# Reading a minibinder's interface with an ABM domain protein

The target is an ABM domain-containing protein from Rhodobacterales. Its binding site is mostly helical, mixing exposed methionines and other nonpolar side chains with charged residues, several of them aspartates.

Target sequence, which may be one domain of the protein: MMMAGIGITVVNRYRLVSGRQAFLTATTALVRRVQRDGHRGVLDYRFFCTEGSEEGQAVVRYRDAEAWVGHHDLAMGWPEMAALRAAAELEEITFFGPISDAMRVWIDAMGLAGKVRHQGEAVAGFCR

The starting design, a 64-residue minibinder: MSAADLRFMLRLLRQLVKLARELRRSRDSGDESEDSDYLRRKARVIMRALINFLRNYFDRRRRR

Predicted starting complex, target first:
């Protein structure tokens, strides 16, 4: 039985290609846009970048697979997403939770399959 | 339109052309396997992405 309220957590790992400030500016704008206009199934949307590092991360929680697909369908054409693409190269995507058939099709269509890691099944946990 | 946006759009268009060629070969061979269905689904994802990208682009230009 799937645990209620767990959803799907996705961690994106980025290599910064235009410096820390470009990443901070892009991610701040993107987070604000997603909060205002984004898919309602994006439950948690956070970006991290340790000072001095050339690496950044996103940690995103989605209600379900439909929310993951819907978020990207909605936001991938946004100028805020373009700014993130200009500031950082996506190196790896780690999925915690199921990868649905629709997500797999999307991943393959966008040429991202080679960057995917999967920790597919939650074995214990809770959400507050 | 930024260079990153143009690069992204061109990548999607190249993928769509590739998928269209694969679907034509599948149709010409009479192969209606699950591979054909998968290719059509990928193409729909890419088409939706392109449509949404253009819609966002034109919406920005029309807000004046």
């Amino acid at each position: 039985m799937m645990m209620a309220g767990i959803g799907i957590t996705v961690v994106n790992r980025y290599r910064l290609v235009s410096g820390r400030q470009a990443f901070l500016t892009a991610t701040t704008a993107l987070v604000r846009r997603v909060q205002r206009d984004g898919h309602r199934g994006v439950l948690d949307y956070r970006f991290f970048c340790t000072e001095g590092s050339e690496e950044g991360q996103a940690v995103v929680r989605y209600r379900d697979a439909e929310a993951w697909v819907g978020h990207h369908d909605l936001a991938m054409g946004w100028p805020e997403m373009a700014a993130l693409r200009a500031a950082a190269e996506l190196e790896e995507i780690t999925f915690f939770g199921p990868i649905s058939d629709a997500m797999r099709v999307w991943i393959d269509a966008m040429g991202l399959a080679g960057k995917v890691r999967h920790q597919g099944e939650a074995v214990a946990g809770f959400c507050r | 339109m930024s260079a990153a946006d143009l690069r992204f759009m061109l990548r999607l268009l190249r993928q769509l052309v590739k998928l269209a060629r694969e679907l034509r070969r599948s149709r010409d061979s009479g192969d209606e396997s699950e591979d054909s269905d998968y290719l059509r689904r990928k193409a729909r994802v890419i088409m939706r992405a392109l449509i949404n990208f253009l819609r966002n682009y034109f919406d920005r230009r029309r807000r004046r």

The binder lays two helices across the site. From helix 1, F8 rests on target M76 and R85, and L12 on target M110. Helix 2 runs from target D101, V105, D108 and A109 across to target D73 and the loop at target G77. Throughout, target residues are labelled as such, and all others belong to the binder.

Each mutant carries one or more swaps and is compared with the template, meaning the best design so far. Every structure and outcome here is a model's prediction, and none has been checked by experiment.

## Helix 2 over target M76 and G77

The first swap, A49N, replaces a small helix 2 alanine that sits against target M76. Grafting it onto the starting design improves the predicted grip on the target. N49 hydrogen-bonds to target D73 and leans on target M110. Elsewhere, Q15 gains a hydrogen bond to the backbone of target A109, while N56 leaves target G77. Asparagine probably suits this spot because it reaches a polar partner while staying compact. This mutant becomes the template.

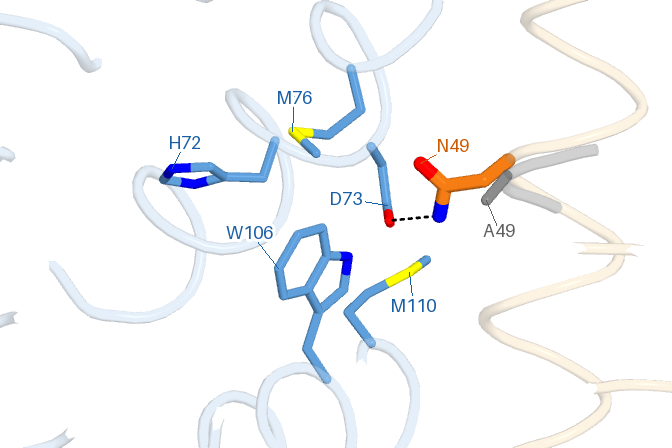
A49N beside target D73, M76 and M110, with the old side chain in gray, the new one in orange and target residues in blue. Dashes in these pictures mark polar contacts in a single prediction; the text counts only contacts that most of the models share.

F53Y adds a hydroxyl to the helix 2 ring that lies on target G77. For this swap, the model expects binding to hold about steady. Y53 covers the same glycine, F8 picks up target M110, N56 returns to target G77, and Q15 loses its hydrogen bond. Glycine leaves the backbone exposed, and either flat ring seems able to lie on it. The template keeps F53.

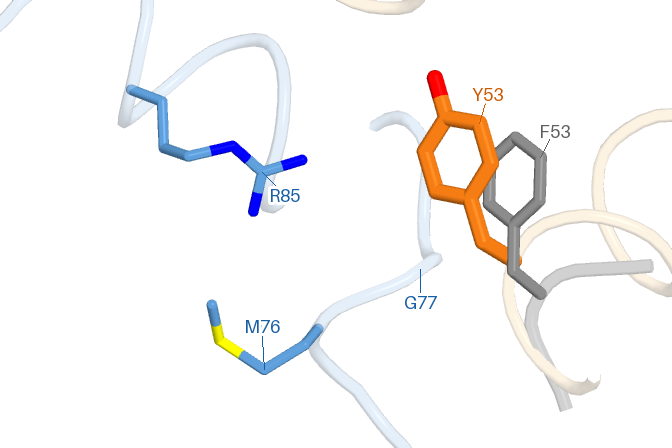
F53Y with target M76, G77 and R85.

## Helix 1 beside target A109

Q15F puts an aromatic ring in place of the helix 1 glutamine that hydrogen-bonds to the backbone of target A109. Predicted affinity is severely compromised. The model cannot place the binder with confidence, so there are no new contacts to interpret. One possibility is that a rigid ring has no room so near the target's backbone.

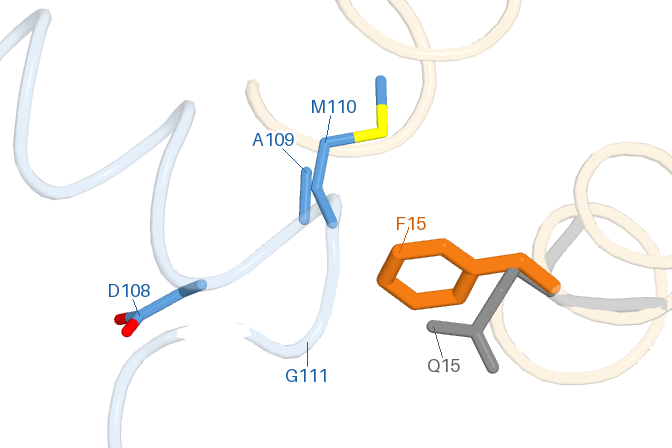
Q15F laid onto the earlier design's pose, near target A109, M110 and G111.

Q15D trades the same glutamine, with its bond to target A109, for a short acidic residue. Grafted onto the template, it leaves the modelled grip essentially unchanged. D15 only grazes target A109, and F8 gains contact with target M110. The hydrogen bond therefore looks dispensable, which points to bulk as the trouble with phenylalanine. Q15 stays.

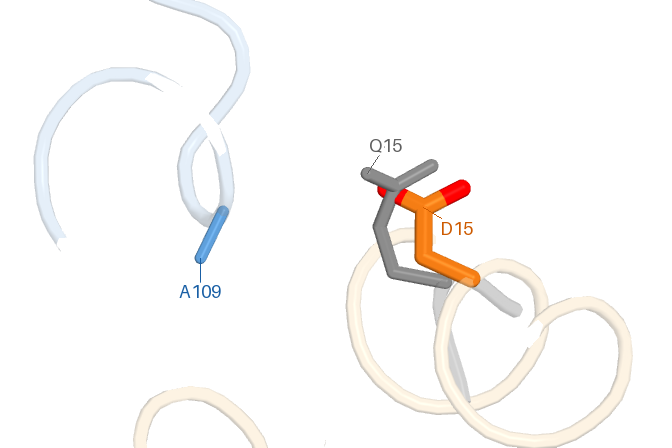
Q15D next to target A109.

## Helix 2 and the target's aspartates

R41 forms a salt bridge with target D101 while lying against target V105, and R41L makes it purely nonpolar. Here the model expects binding to fall. L41 still touches target V105 but cannot pair with the aspartate. With the other contacts unchanged, the missing salt bridge is the likely cost, and the template keeps R41.

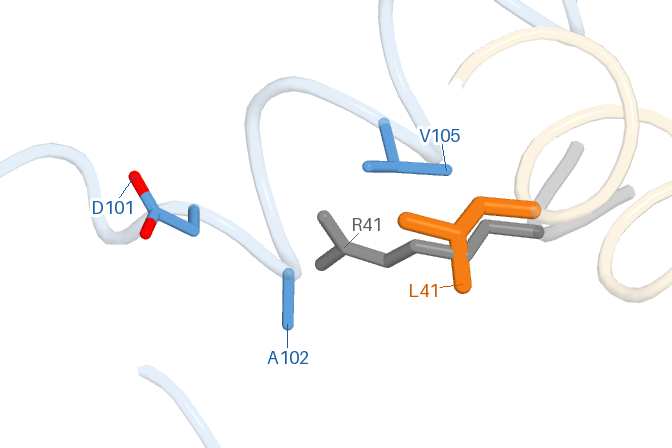
R41L with target D101, A102 and V105.

R48K exchanges one positive side chain for another, where arginine both rests on target D73 and forms a salt bridge with it. Predicted affinity is about the same. K48 preserves both interactions, and N56 regains target G77. Either residue apparently supplies a charge within reach of the aspartate. The template retains R48.

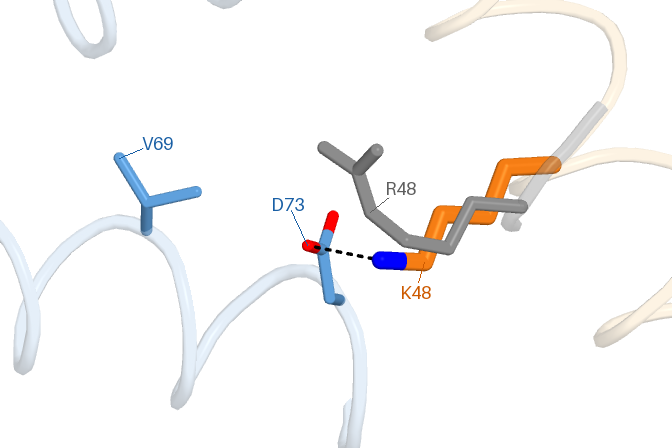
R48K with target V69 and D73.

N49K puts a long, positive side chain where asparagine bonds to target D73 and touches target M110. Adding it to the template greatly loosens the predicted grip, and no reliable arrangement of the complex emerges. A nearby aspartate does not guarantee a home for lysine. Since alanine is tolerated and asparagine preferred, this space may be too tight or too sheltered for a long, charged residue.

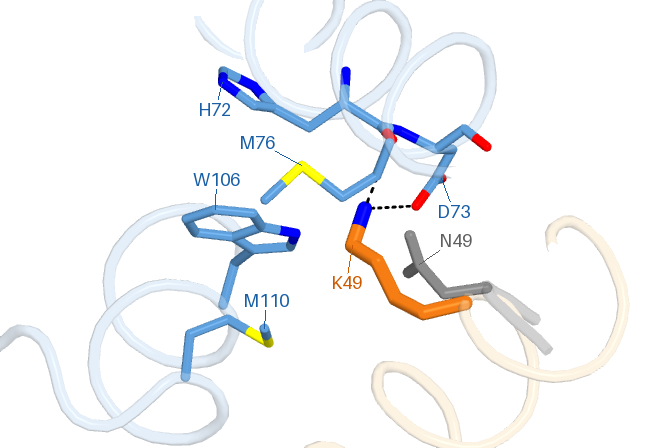
N49K among target H72, D73, M76, W106 and M110.

## Along the target helix from D101 to M110

R11F changes a helix 1 arginine that only brushes target M110. For this mutant, the model expects binding to rise sharply. F11 settles against that methionine, and I46 now reaches it too. R48 sits less closely on target D73 but keeps its salt bridge. Methionine's flexible, sulfur-containing side chain pairs well with aromatic rings, so F11 plausibly completes a nonpolar cluster with L12 and I46. The template now carries A49N and R11F.

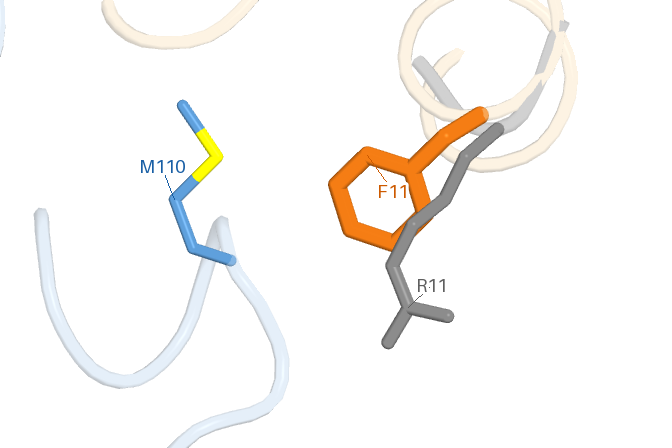
R11F beside target M110.

R41Y tries an aromatic residue in place of the arginine that pairs with target D101 and touches target V105. Computed affinity drops steeply, and the binder's position becomes uncertain. Like leucine, tyrosine gives up the positive charge. Its broad ring may also fit poorly, although no contacts are available to confirm that. R41 stays.

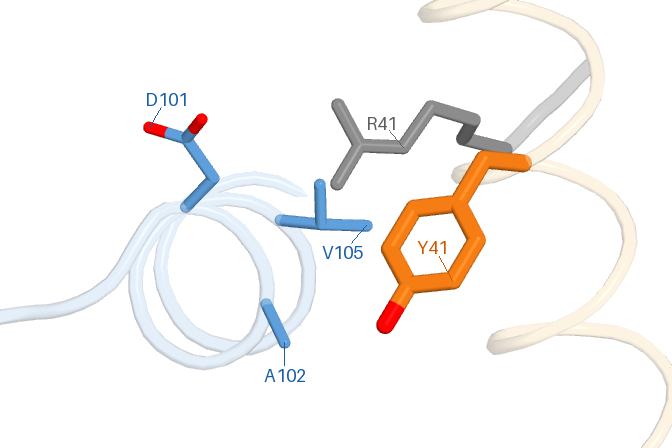
R41Y with target D101, A102 and V105.

F11H replaces the phenylalanine on target M110 with a smaller, more polar ring. Grafting it onto the template loosens the modelled grip. H11 hydrogen-bonds to the backbone of target M110, and F8 and Q15 gain contact with that residue as I46 loses it. R48 also settles back onto target D73. These additions do not rescue the mutant, which suggests that nonpolar cover for the methionine is worth more than the new hydrogen bond.

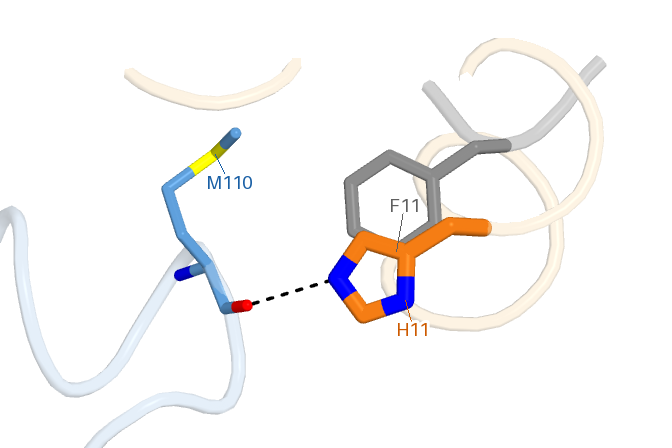
F11H beside target M110.

L12A shortens the neighbouring leucine, which also presses on target M110. The model expects weaker binding. A12 has no lasting contact with the target, and I46 slips off the methionine as well. Leucine's reach seems to matter both for its own contact and for holding the cluster together, so L12 is retained.

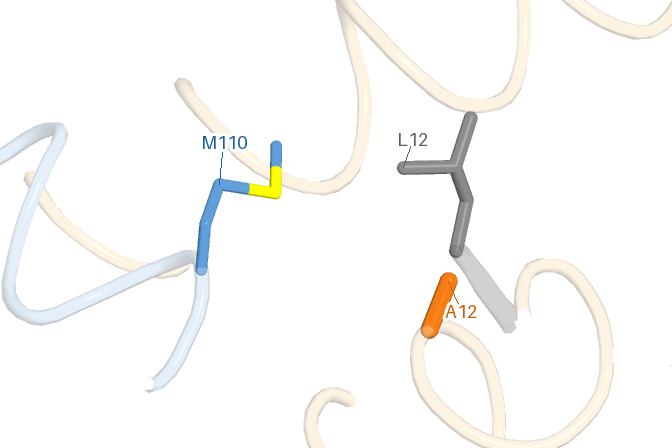
L12A beside target M110.

F11E puts a negative charge where the ring lies against target M110. Predicted affinity is heavily compromised. E11 finds no steady partner and I46 loses the methionine, although F8 moves onto it and R48 closes on target D73. Arginine, histidine and glutamate all trail phenylalanine at position 11, consistent with a patch that prefers a hydrophobic partner. The template keeps F11.

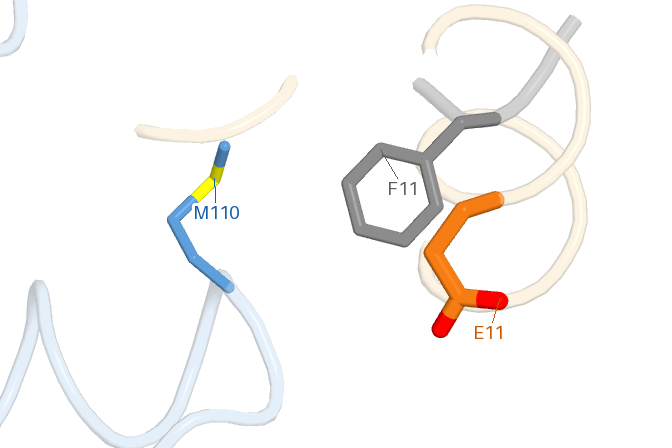
F11E beside target M110.

K42R keeps the charge of a helix 2 lysine that lies across target D108 and A109. On the template, this swap weakens the predicted grip. R42 touches the same residues, while I46 loses target M110 and R48 sits closer on target D73. The local contacts do not explain the drop, though the larger end group might nudge helix 2 away from the methionine. K42 stays.

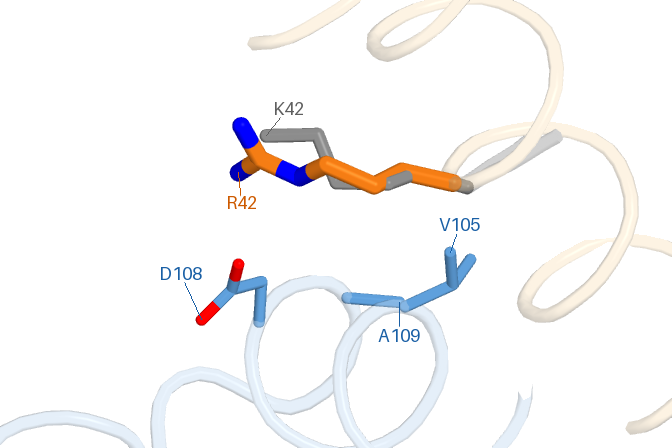
K42R with target V105, D108 and A109.

## The target's W78 loop and the charged contacts of helix 2

N56Y enlarges a residue late in helix 2 that only skims target R33 and W78. For this swap, the model expects binding to fall a long way. Y56 does lie against target W78, and no other contact is lost, so the contacts leave the result unexplained. Bringing two aromatic residues together is not automatically a gain, and the swap is dropped.

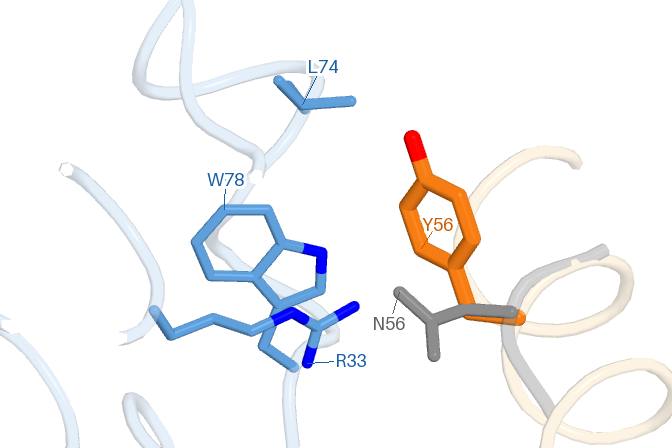
N56Y with target R33, L74 and W78.

The next mutant combines R41E, R48V and R60Q. In the template, R41 pairs with target D101 and touches target V105, R48 pairs with target D73, and R60, in the loop after helix 2, rests on target P79. Predicted affinity is reduced. E41, V48 and Q60 touch target V105, D73 and P79 respectively, but both salt bridges are gone, and F8 replaces I46 on target M110. Losing positive charge opposite the aspartates is a reasonable explanation, though no single swap can be blamed. None is carried forward.

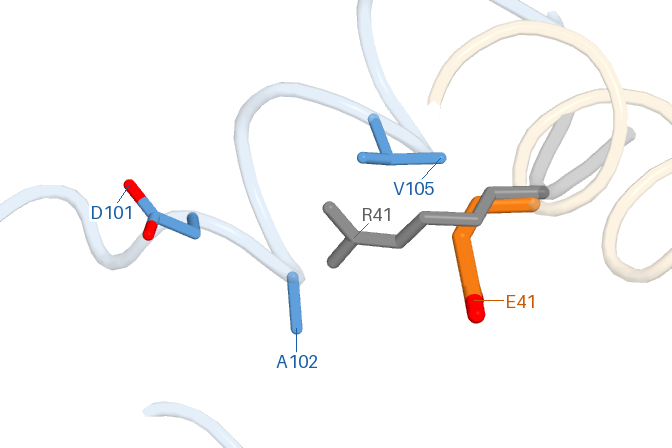
R41E with target D101, A102 and V105.

## Early helix 1 and the flanks of the site

A4S, D5Q and D35E arrive together. A4 lightly touches target A82. D5, which paired with target R85 in the starting design, has no steady partner in the current template, and neither does D35 on helix 2. Grafting on all three improves the predicted grip. S4 sits against target A82 and hydrogen-bonds to its backbone, Q5 grazes target P79 and A82, E35 makes no lasting contact, and R60 leaves target P79. The serine's bond is the most visible gain, but its contribution cannot be separated from those of the other swaps. All three enter the template.

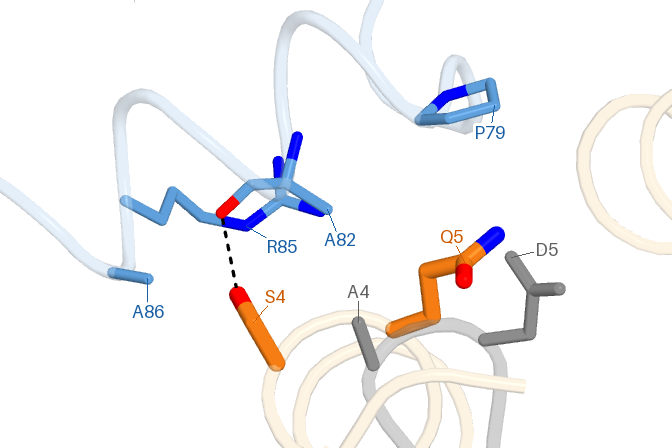
A4S and D5Q with target P79, A82, R85 and A86.

F8V shrinks a helix 1 ring that now spans target M76, G77 and R85. The model expects much weaker binding and no longer settles on a trustworthy complex. Valine is probably too short to bridge that surface, and its branching near the backbone is also less favourable in a helix. F8 stays.

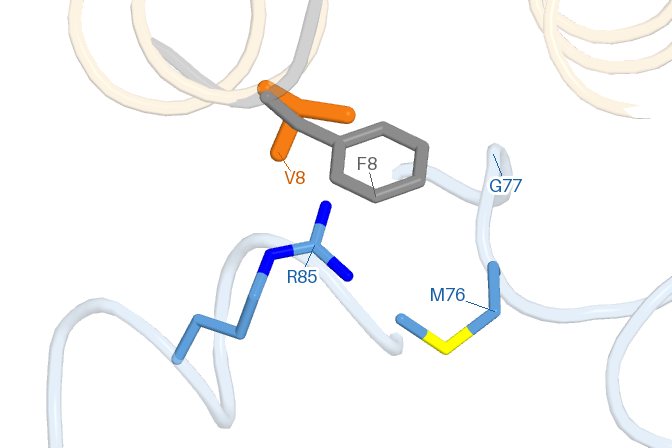
F8V laid onto the earlier design's pose, with target M76, G77 and R85.

Another mutant combines S4L, R41Y and N52K. S4 and N52 hydrogen-bond to the backbones of target A82 and D73 respectively, while R41 engages target D101 and V105. Predicted affinity is severely compromised, and the binder has no dependable placement. R41Y was very damaging alone and could account for this, so the mutant says little about S4L or N52K. The template is unchanged.

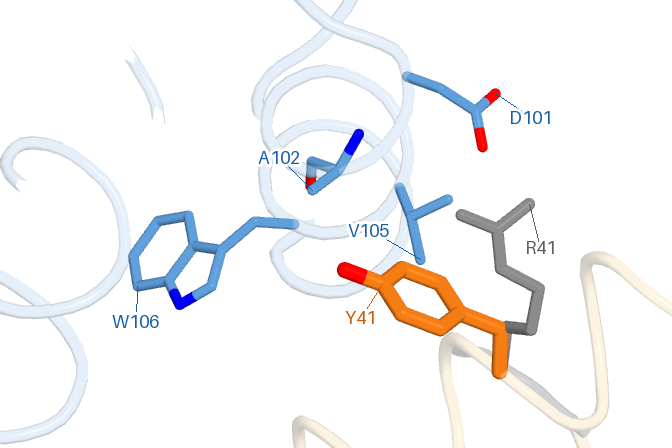
R41Y laid onto the earlier design's pose, with target D101, A102, V105 and W106.

## The interface as a whole

The best design carries A4S, D5Q, R11F, D35E and A49N. It is predicted to bind far better than the starting design, and its interface is modelled with confidence.

Its sequence: MSASQLRFMLFLLRQLVKLARELRRSRDSGDESEESDYLRRKARVIMRNLINFLRNYFDRRRRR

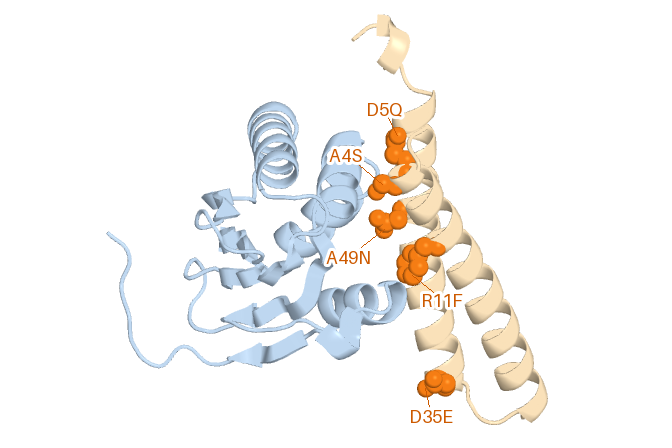
The whole final complex, with the target in pale blue, the binder in pale orange and the side chains that differ from the start as orange spheres.

The predictions favor generous nonpolar cover for the target's methionines: F11 and L12 on target M110, joined by I46, and F8 across target M76, G77 and R85. Either phenylalanine or tyrosine serves at position 53. Y38 and V45 also line the interface, though neither is varied here.

Around that core, they favor polar residues of matching size and charge. These are arginine at 41 for target D101, compact asparagine at 49 and either arginine or lysine at 48 for target D73, and lysine over arginine at 42. S4 and N52 bond to the target's backbone, but their individual worth is unresolved, and S4 is supported only alongside Q5 and E35.

The predictions argue against shrinking F8 or L12, making position 11 polar or charged, removing the positive charge at 41, placing lysine at 49, or adding an aromatic ring at 15 or 56.